A histidine on a short stretch of helix, with lysines clustered beside it and a methionine and a proline just beyond, is the most distinctive residue of this site on a putative 5'(3')-deoxyribonucleotidase. The binder is a helical miniprotein of 94 residues. All structures and outcomes described here are predictions from a model, untested by experiment.

Target sequence: MTRQRIAIDMDEVLADTLGAVVKAVNERADLNIKMESLNGKKLKHMIPEHEGLVMDILKEPGFFRNLDVMPHAQEVVKQLNEHYDIYIATAAMDVPTSFHDKYEWLLEYFPFLDPQHFVFCGRKNIILADYLIDDNPKQLEIFEGKSIMFTASHNVNEHRFERVSGWRDVKNYFNSIEK

Starting binder sequence: GYKFRVRIGEKEIKRLYKVLEKKTKELKKVIEKLEKGGLSEEEEKRLIEEGQSIMDDILDIFEQIRSEENNPLYIKLKKIYDELLVKFKKLLQQ

Folding the sequences together gives this model.
Amino acid sequence: MTRQRIAIDMDEVLADTLGAVVKAVNERADLNIKMESLNGKKLKHMIPEHEGLVMDILKEPGFFRNLDVMPHAQEVVKQLNEHYDIYIATAAMDVPTSFHDKYEWLLEYFPFLDPQHFVFCGRKNIILADYLIDDNPKQLEIFEGKSIMFTASHNVNEHRFERVSGWRDVKNYFNSIEK
Amino acid sequence: GYKFRVRIGEKEIKRLYKVLEKKTKELKKVIEKLEKGGLSEEEEKRLIEEGQSIMDDILDIFEQIRSEENNPLYIKLKKIYDELLVKFKKLLQQ
């Protein structure tokens, strides 16, 4: 029986990118943005006057290299890798300077994954996989396999997709479909 | 050959302008409904989500046609978008 494929997003799924951006913006622009104030909202719509600063942060060498790993992501992805072919799919074309940092980050924190399965792309519907775990409804709606929405602040009011609240929830989902 | 790639790009740019104009109209309607008020909490959340989704579509289009940044139509639509963004930001802060 051919092993099924799971494509997994990096930003806001494996890596706490929003937390790092908010921290950097608060420090540099002397702001006090709280993560809970972003519930159902996107940072770029809350502080559009700081769009340039946000892009500067995203383009800085080392920004993506030093992101925190999401809780339980390493443990659960390692377990899934025993039964599924795991692909990492990151939509990185807006910040192409991030590619090397993201690659090295994945090697450090997910050394059990095959780097030949890392996909740096734009639209993820070209990825031939059975499942996509992603926080972005725009990627989930065009994906041809099973779309699974990883909860993030901006998507809490989205209802179209199977939702998981974190990596323990992802583990429970895949355990339930195995038996 | 090579000339086909250039013509395909120009047809796609024209199509994207039409989508951009349609999305701009849709965003205006969403913002008007939010500004009027009298919405249930659930209706307001749905409209905010819709507005954010439309704004993402608009920004994606502007990026795809950024070669047009000196075109008068691009400039006009970008100015309209910036004005709508100011209104939307105020709605998010309420």

In the starting design, the binder's second helix sets Gln52 and Met55 against that histidine, target His45. Further along, binder Asp56 forms salt bridges with target Lys42 and Lys44, binder Asp57 with target Lys138, and binder Asp60 with target Arg123. The third helix lays Leu85, Phe88, Lys89 and Leu92 over the patch formed by target His45, Met46 and Pro48. This design is the running best until a mutant surpasses it.

Looking at K45S, E49K and L59F together, the predicted binding verdict is unfavorable. Beforehand, binder Lys45 rests against target Asn157, binder Glu49 lies near the like charge of target Glu158, and binder Leu59 grazes target Lys44. Reversing the charge at position 49 could in principle relieve a repulsion, but the mutant cannot be placed reliably on the target, and the effects of its mutations cannot be separated.

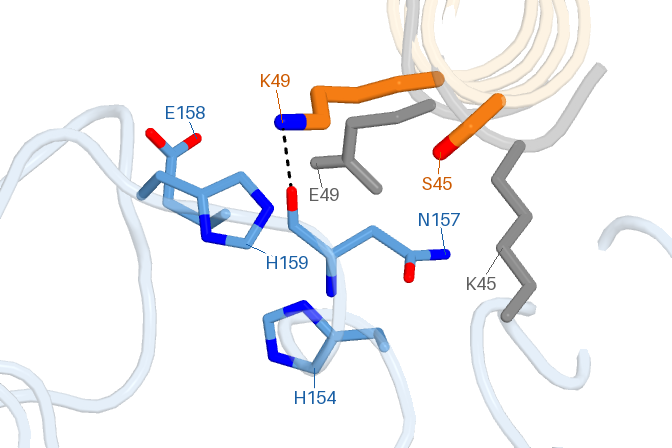
Mutations E49K and K45S, with old side chains in gray, new ones in orange, and target His154, Asn157, Glu158 and His159 in blue. Throughout, dashed lines are the polar contacts of just the one model drawn; a bond that most other predictions lack is treated as absent in the text.

The mutant carrying L85F, K89I and L92R is predicted to be a worse binder than the running best. All three positions lie on the third helix, where Leu85 and Lys89 cover target Pro48, Lys89 also pairs with target Glu49, and Leu92 nestles among target Lys41, His45 and Met46. No dependable binding geometry emerges. Added bulk, a lost salt bridge and a positive charge brought near the target's lysines are all possible causes.

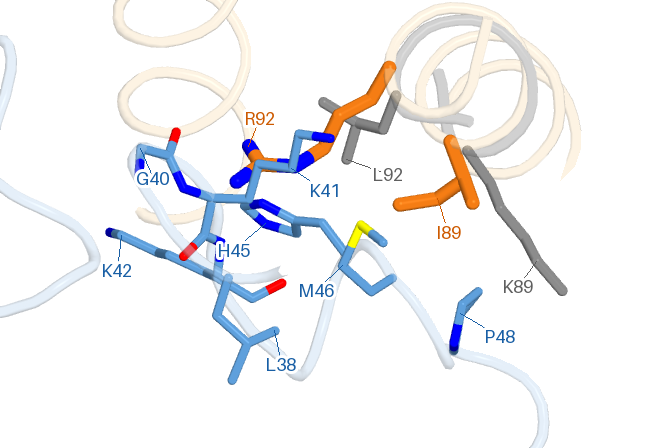
Mutations L92R and K89I, overlaid on the earlier design's pose, near target Lys41, His45, Met46 and Pro48.

Given K45F alone, the mutant is expected to fall short of the running best. A rigid ring replaces the flexible binder lysine that lies along target Asn157, and the modelled complex becomes uncertain. An aromatic group may suit this polar loop poorly, though there are no reliable new contacts to confirm it.

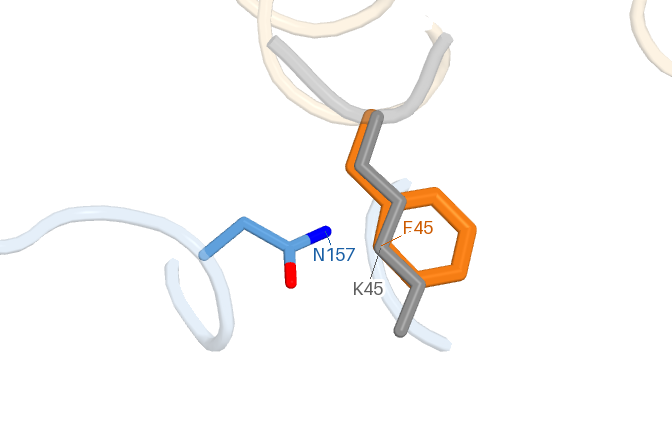
Mutation K45F beside target Asn157.

On this prediction, L85A would make binding stronger. Binder Leu85 presses on target Pro48, whereas alanine only brushes it. Nearby, target His45 trades its hydrogen bond with binder Gln52 for one with binder Asp56, and loses its packing against binder Phe88. The smaller side chain plausibly lets the helices settle more comfortably around the rigid proline. L85A is carried forward in the running best.

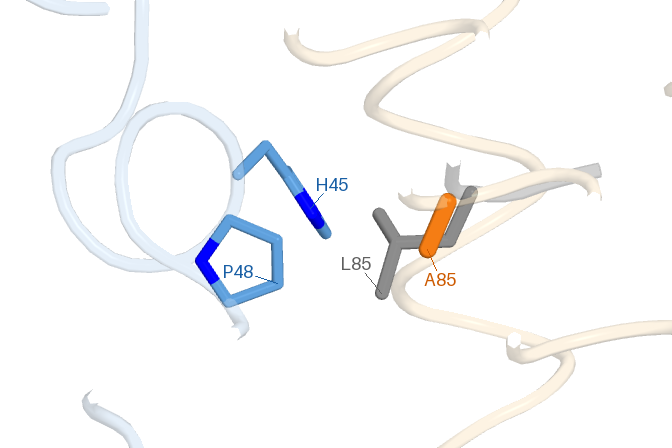
Mutation L85A with target His45 and Pro48.

For D56Y, the computed verdict is strongly unfavorable. Binder Asp56 now holds target Lys42 and Lys44 in salt bridges while hydrogen-bonding to target His45. With tyrosine there, no trustworthy arrangement of the proteins is found. A large neutral ring presumably cannot stand in for a compact carboxylate among these positive charges.

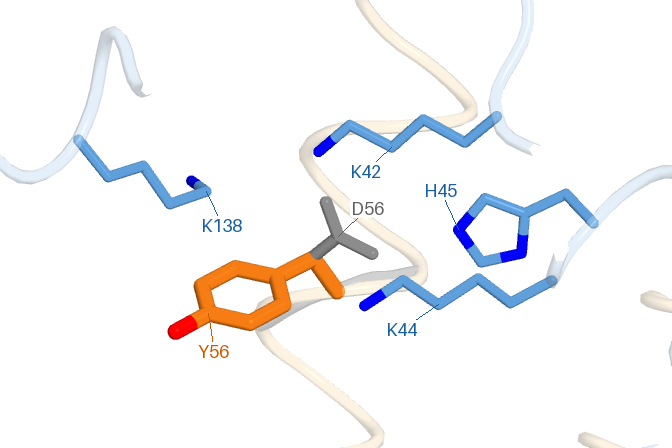
Mutation D56Y, overlaid on the earlier design's pose, among target Lys42, Lys44, His45 and Lys138.

The mutant combining I48T, Q52D and S53Y is modelled as a far worse binder than the running best. Binder Ile48 only skims target Gly40, but binder Gln52 hydrogen-bonds to the backbone of target Gly40 and Lys42, and binder Ser53 bonds to target Lys138. The mutant has no well-defined position on the target. Disruption of these polar contacts is a reasonable explanation, although this combination singles out none of them.

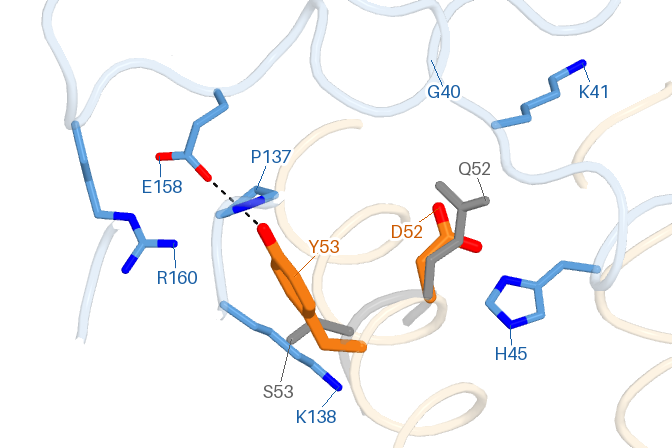
Mutations Q52D and S53Y near target Gly40, Lys41, His45 and Lys138.

With D56R, the mutant is expected to fall far short of the running best. Arginine puts a positive charge where binder Asp56 paired with target Lys42 and Lys44, and the binder no longer docks convincingly. Repulsion probably compounds the loss of the aspartate's close fit.

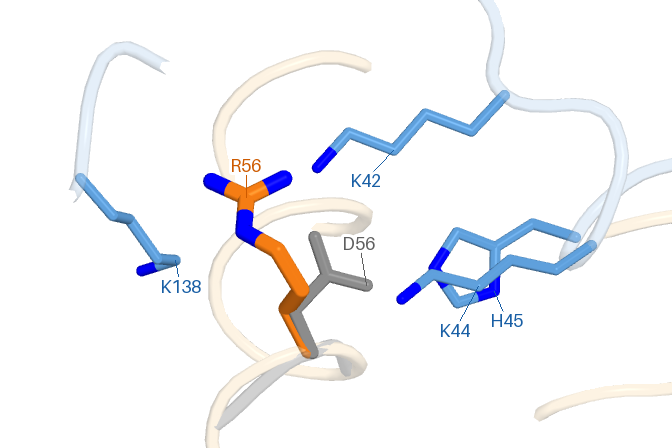
Mutation D56R, overlaid on the earlier design's pose, among target Lys42, Lys44, His45 and Lys138.

By prediction, D56E would make binding much weaker. Glutamate keeps the negative charge and adds just one methylene group, yet it too leaves the complex unresolved. Charge alone therefore seems insufficient at binder position 56. Read alongside the tyrosine and arginine mutants, this suggests that the carboxylate must sit at aspartate's reach to engage target Lys42, Lys44 and His45 together.

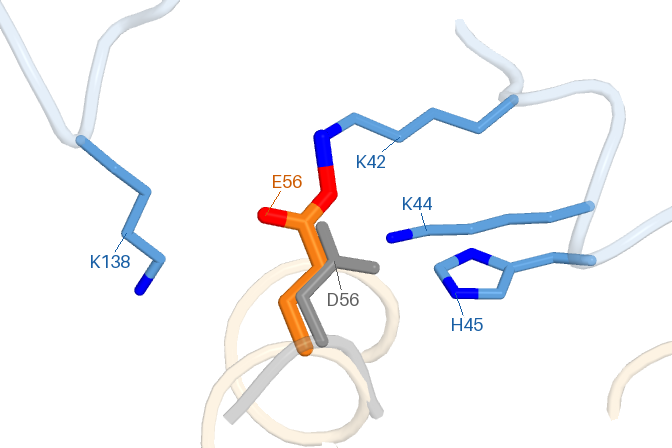
Mutation D56E among target Lys42, Lys44, His45 and Lys138.

Looking at Q52D by itself, the predicted verdict is strongly unfavorable. Binder Gln52 lies against target Lys41, Lys42 and His45 while its amide bonds to the backbone of target Gly40 and Lys42. The aspartate mutant cannot be positioned with any assurance. Aspartate is shorter and its side chain cannot donate a hydrogen bond, so reach and backbone recognition appear to matter more here than attraction to nearby lysines.

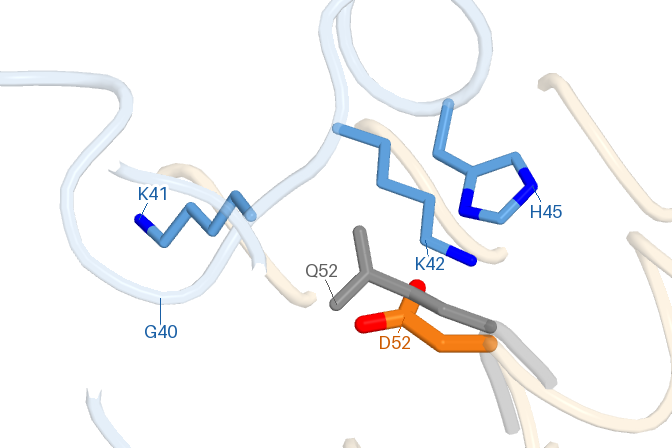
Mutation Q52D with target Gly40, Lys41, Lys42 and His45.

The D57W mutant is computed to be a far worse binder than the running best. It gives up the salt bridge from binder Asp57 to target Lys138, and no credible bound structure results. The cause could be the bulk of the indole ring as much as the missing charge.

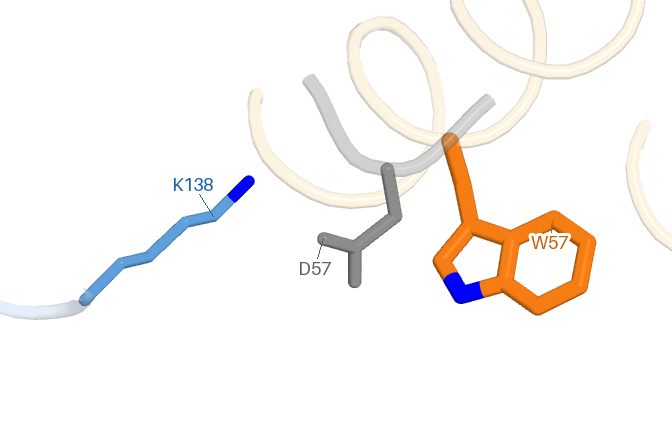
Mutation D57W beside target Lys138.

Given L92F, binding is expected to fall well below that of the running best. Binder Leu92 fits among target Lys41, His45 and Met46, and its backbone hydrogen-bonds to that lysine. Phenylalanine is also hydrophobic, but with it the binder's placement becomes unreliable. This niche seems to select for shape, accepting a branched aliphatic chain more readily than a broad, flat ring.

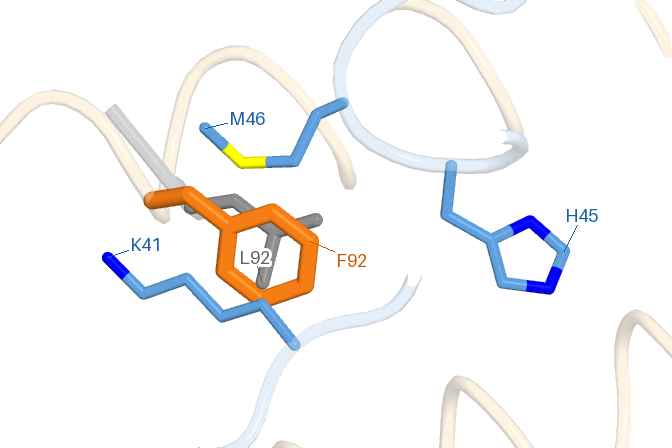
Mutation L92F, overlaid on the earlier design's pose, with target Lys41, His45 and Met46.

On this prediction, K89G would make binding much stronger. Binder Lys89 leans on target Met46 and Pro48 and pairs with target Glu49, whereas glycine makes only glancing contact with target His45, Met46 and Pro48. The binder shifts as a result. Its Lys45 and Glu49 gain hydrogen bonds to target Asn157, its Gln52 regains the bond to target His45, and its Glu49 escapes the like charge of target Glu158. Binder Ser53 and Asp57 both release target Lys138.

Glycine usually destabilizes a helix, and salt bridges are sacrificed here, so the likely benefit is that removing a long side chain permits better seating overall. K89G joins L85A in the running best.

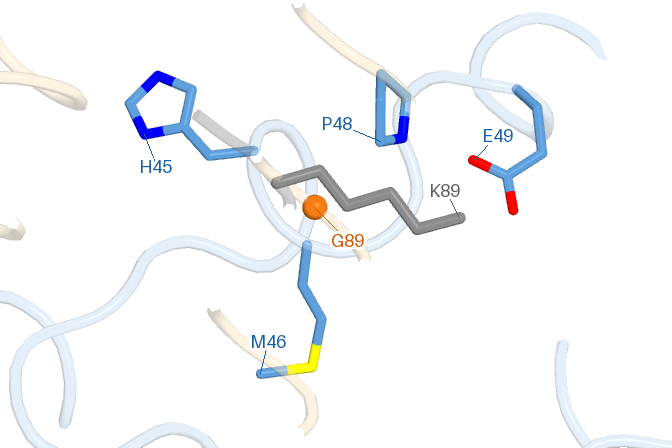
Mutation K89G with target His45, Met46, Pro48 and Glu49.

For M55R, L92F and Q93R together, the predicted verdict is strongly unfavorable. In the running best, binder Met55 and Leu92 flank target His45, while binder Gln93 lies against target Met46 and bonds to its backbone. The mutant yields no settled complex. L92F was damaging alone in the previous running best and may suffice here, so the cost of the arginines is unknown.

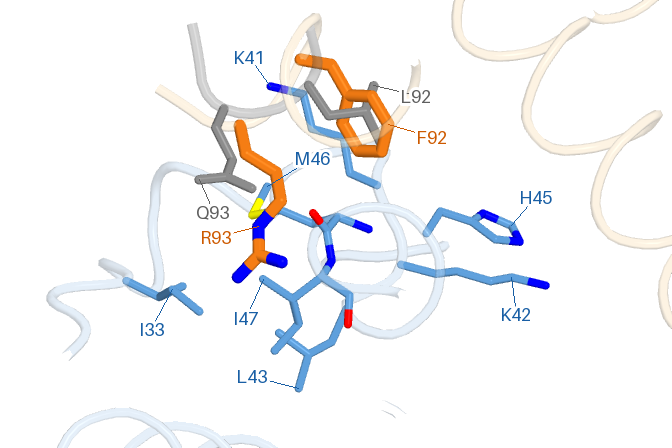
Mutations L92F and Q93R, overlaid on the earlier design's pose, near target Lys41, His45, Met46 and Ile47.

The Q52H mutant is predicted to bind far less well than the running best. Histidine preserves much of what binder Gln52 does, touching target Lys41 and His45 and bonding to His45 and the Lys42 backbone. However, the bond to the backbone of target Gly40 disappears, as does the one between binder Lys45 and target Asn157. Binder Phe88 returns to target His45, evidently without compensating. The ring probably cannot span the target's loop as glutamine's flexible amide does.

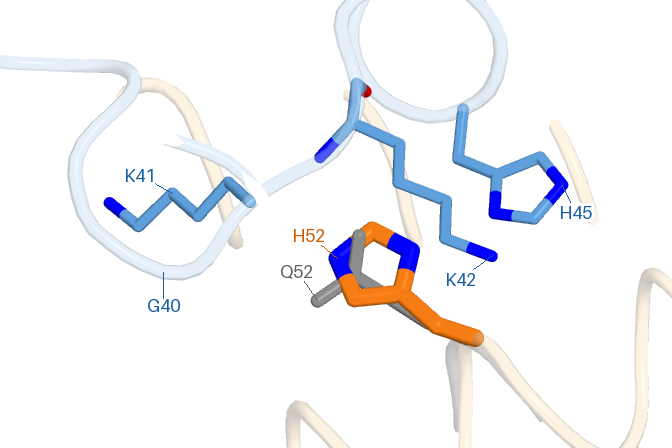
Mutation Q52H with target Gly40, Lys41, Lys42 and His45.

Given Q52S, L59E and G89A, the mutant is expected to trail the running best by a wide margin. Binder Ser52 keeps a hydrogen bond to target His45 but no longer reaches the loop backbone. Binder Glu59 gains a salt bridge to target Lys44, and binder Ala89 sits against target Met46 and Pro48. The binder shifts, and its Lys45 and Glu49 lose their bonds to target Asn157. Losing the glutamine would fit the other results at position 52, though the accompanying mutations may contribute despite their new contacts.

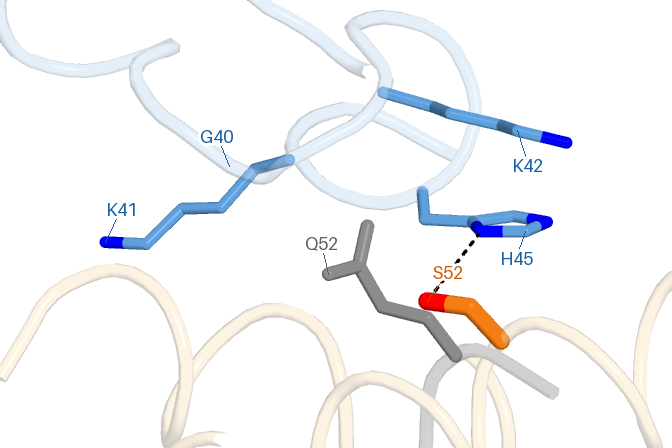
Mutation Q52S with target Gly40, Lys41, Lys42 and His45.

As modelled, E49M, E63F and D82Y together would make binding stronger. Binder Met49 stays against target Asn157, without the glutamate's hydrogen bond. The other two positions previously had no lasting contact, and now binder Phe63 lies on target Met93 and Asp94 while binder Tyr82 meets target Glu49. Binder Ser53 and Asp57 recover target Lys138, and binder Asp60 pairs with target Arg123. Hydrogen bonds lapse between binder Lys45 and target Asn157, and between binder Gln52 and target His45.

Exchanging peripheral acids for larger, less polar side chains appears to broaden the interface, but the credit belongs to the set. All three mutations enter the running best.

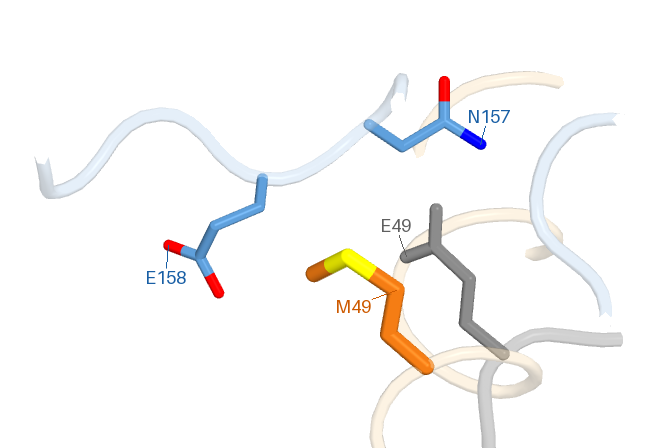
Mutation E49M beside target Asn157 and Glu158.

Looking at F88I, the computed verdict is unfavorable. Binder Phe88 rests against target His45, which isoleucine scarcely reaches. Binder Gln52 regains its hydrogen bond to the histidine, but this apparently does not repay the loss of the aromatic contact.

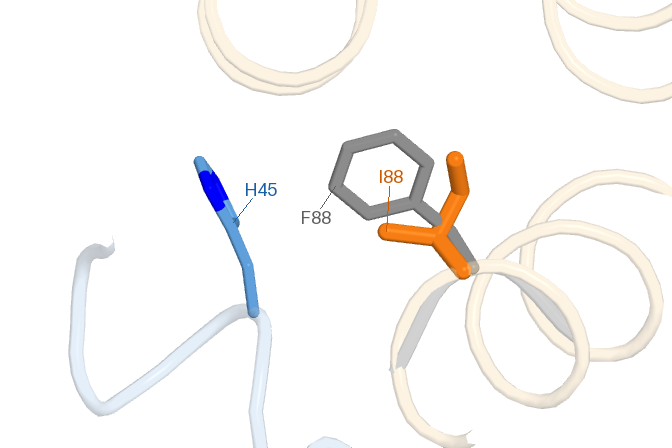
Mutation F88I beside target His45.

The mutant with K45L, S53D and Y82H is predicted to be a worse binder than the running best. Binder Leu45 still contacts target Asn157. Binder Asp53, despite its complementary charge, hardly meets target Lys138, to which the serine was hydrogen-bonded. Binder His82 gives up the tyrosine's contact with target Glu49 and merely grazes target Pro48, and binder Phe63 lifts away from target Met93 and Asp94. The interface seems to loosen in several places, with no single mutation demonstrably responsible.

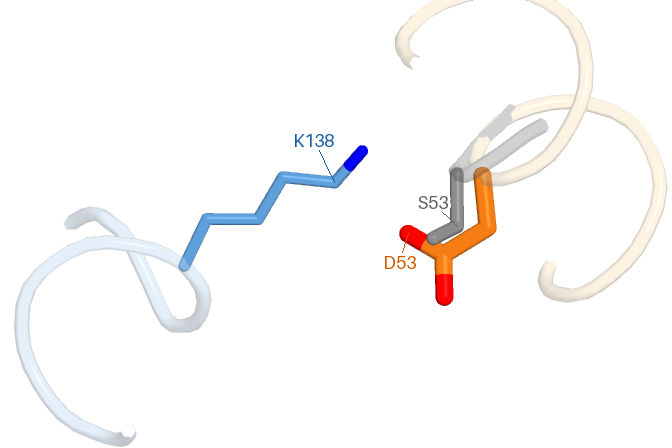
Mutation S53D beside target Lys138.

The best design overall carries E49M, E63F, D82Y, L85A and K89G. It is predicted to bind far better than the starting design, and its interface is modelled with confidence.

Final binder sequence: GYKFRVRIGEKEIKRLYKVLEKKTKELKKVIEKLEKGGLSEEEEKRLIMEGQSIMDDILDIFFQIRSEENNPLYIKLKKIYYELAVKFGKLLQQ

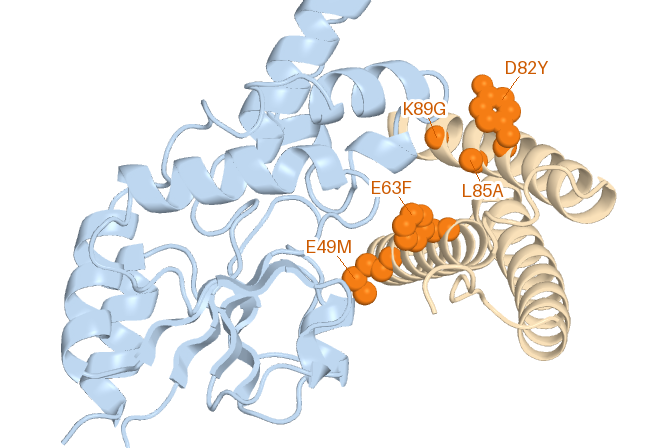
The whole final complex, with the target in pale blue, the binder in pale orange, and side chains that differ from the start as orange spheres.

The predictions favor a binder with a precisely sized polar center on its second helix. Glutamine at position 52 reaches the backbone of target Gly40 and Lys42, and aspartate at 56 engages target Lys42, Lys44 and His45. Binder Ser53 and Asp57 support them at target Lys138, as does binder Asp60 at target Arg123. Binder Met55, Phe88 and Leu92 enclose the target histidine, with the aromatic ring preferred at 88 and leucine at 92.

Opposite target Pro48, the predictions favor small residues, alanine at 85 and glycine at 89, even at the price of a salt bridge. At the margins they favor binder Met49, Phe63 and Tyr82 as a group. They argue against aromatic bulk at binder positions 45, 56, 57 and 92, against a positive charge or a longer acid at 56, and against replacements at 52 that give up any of the glutamine's hold on the target backbone.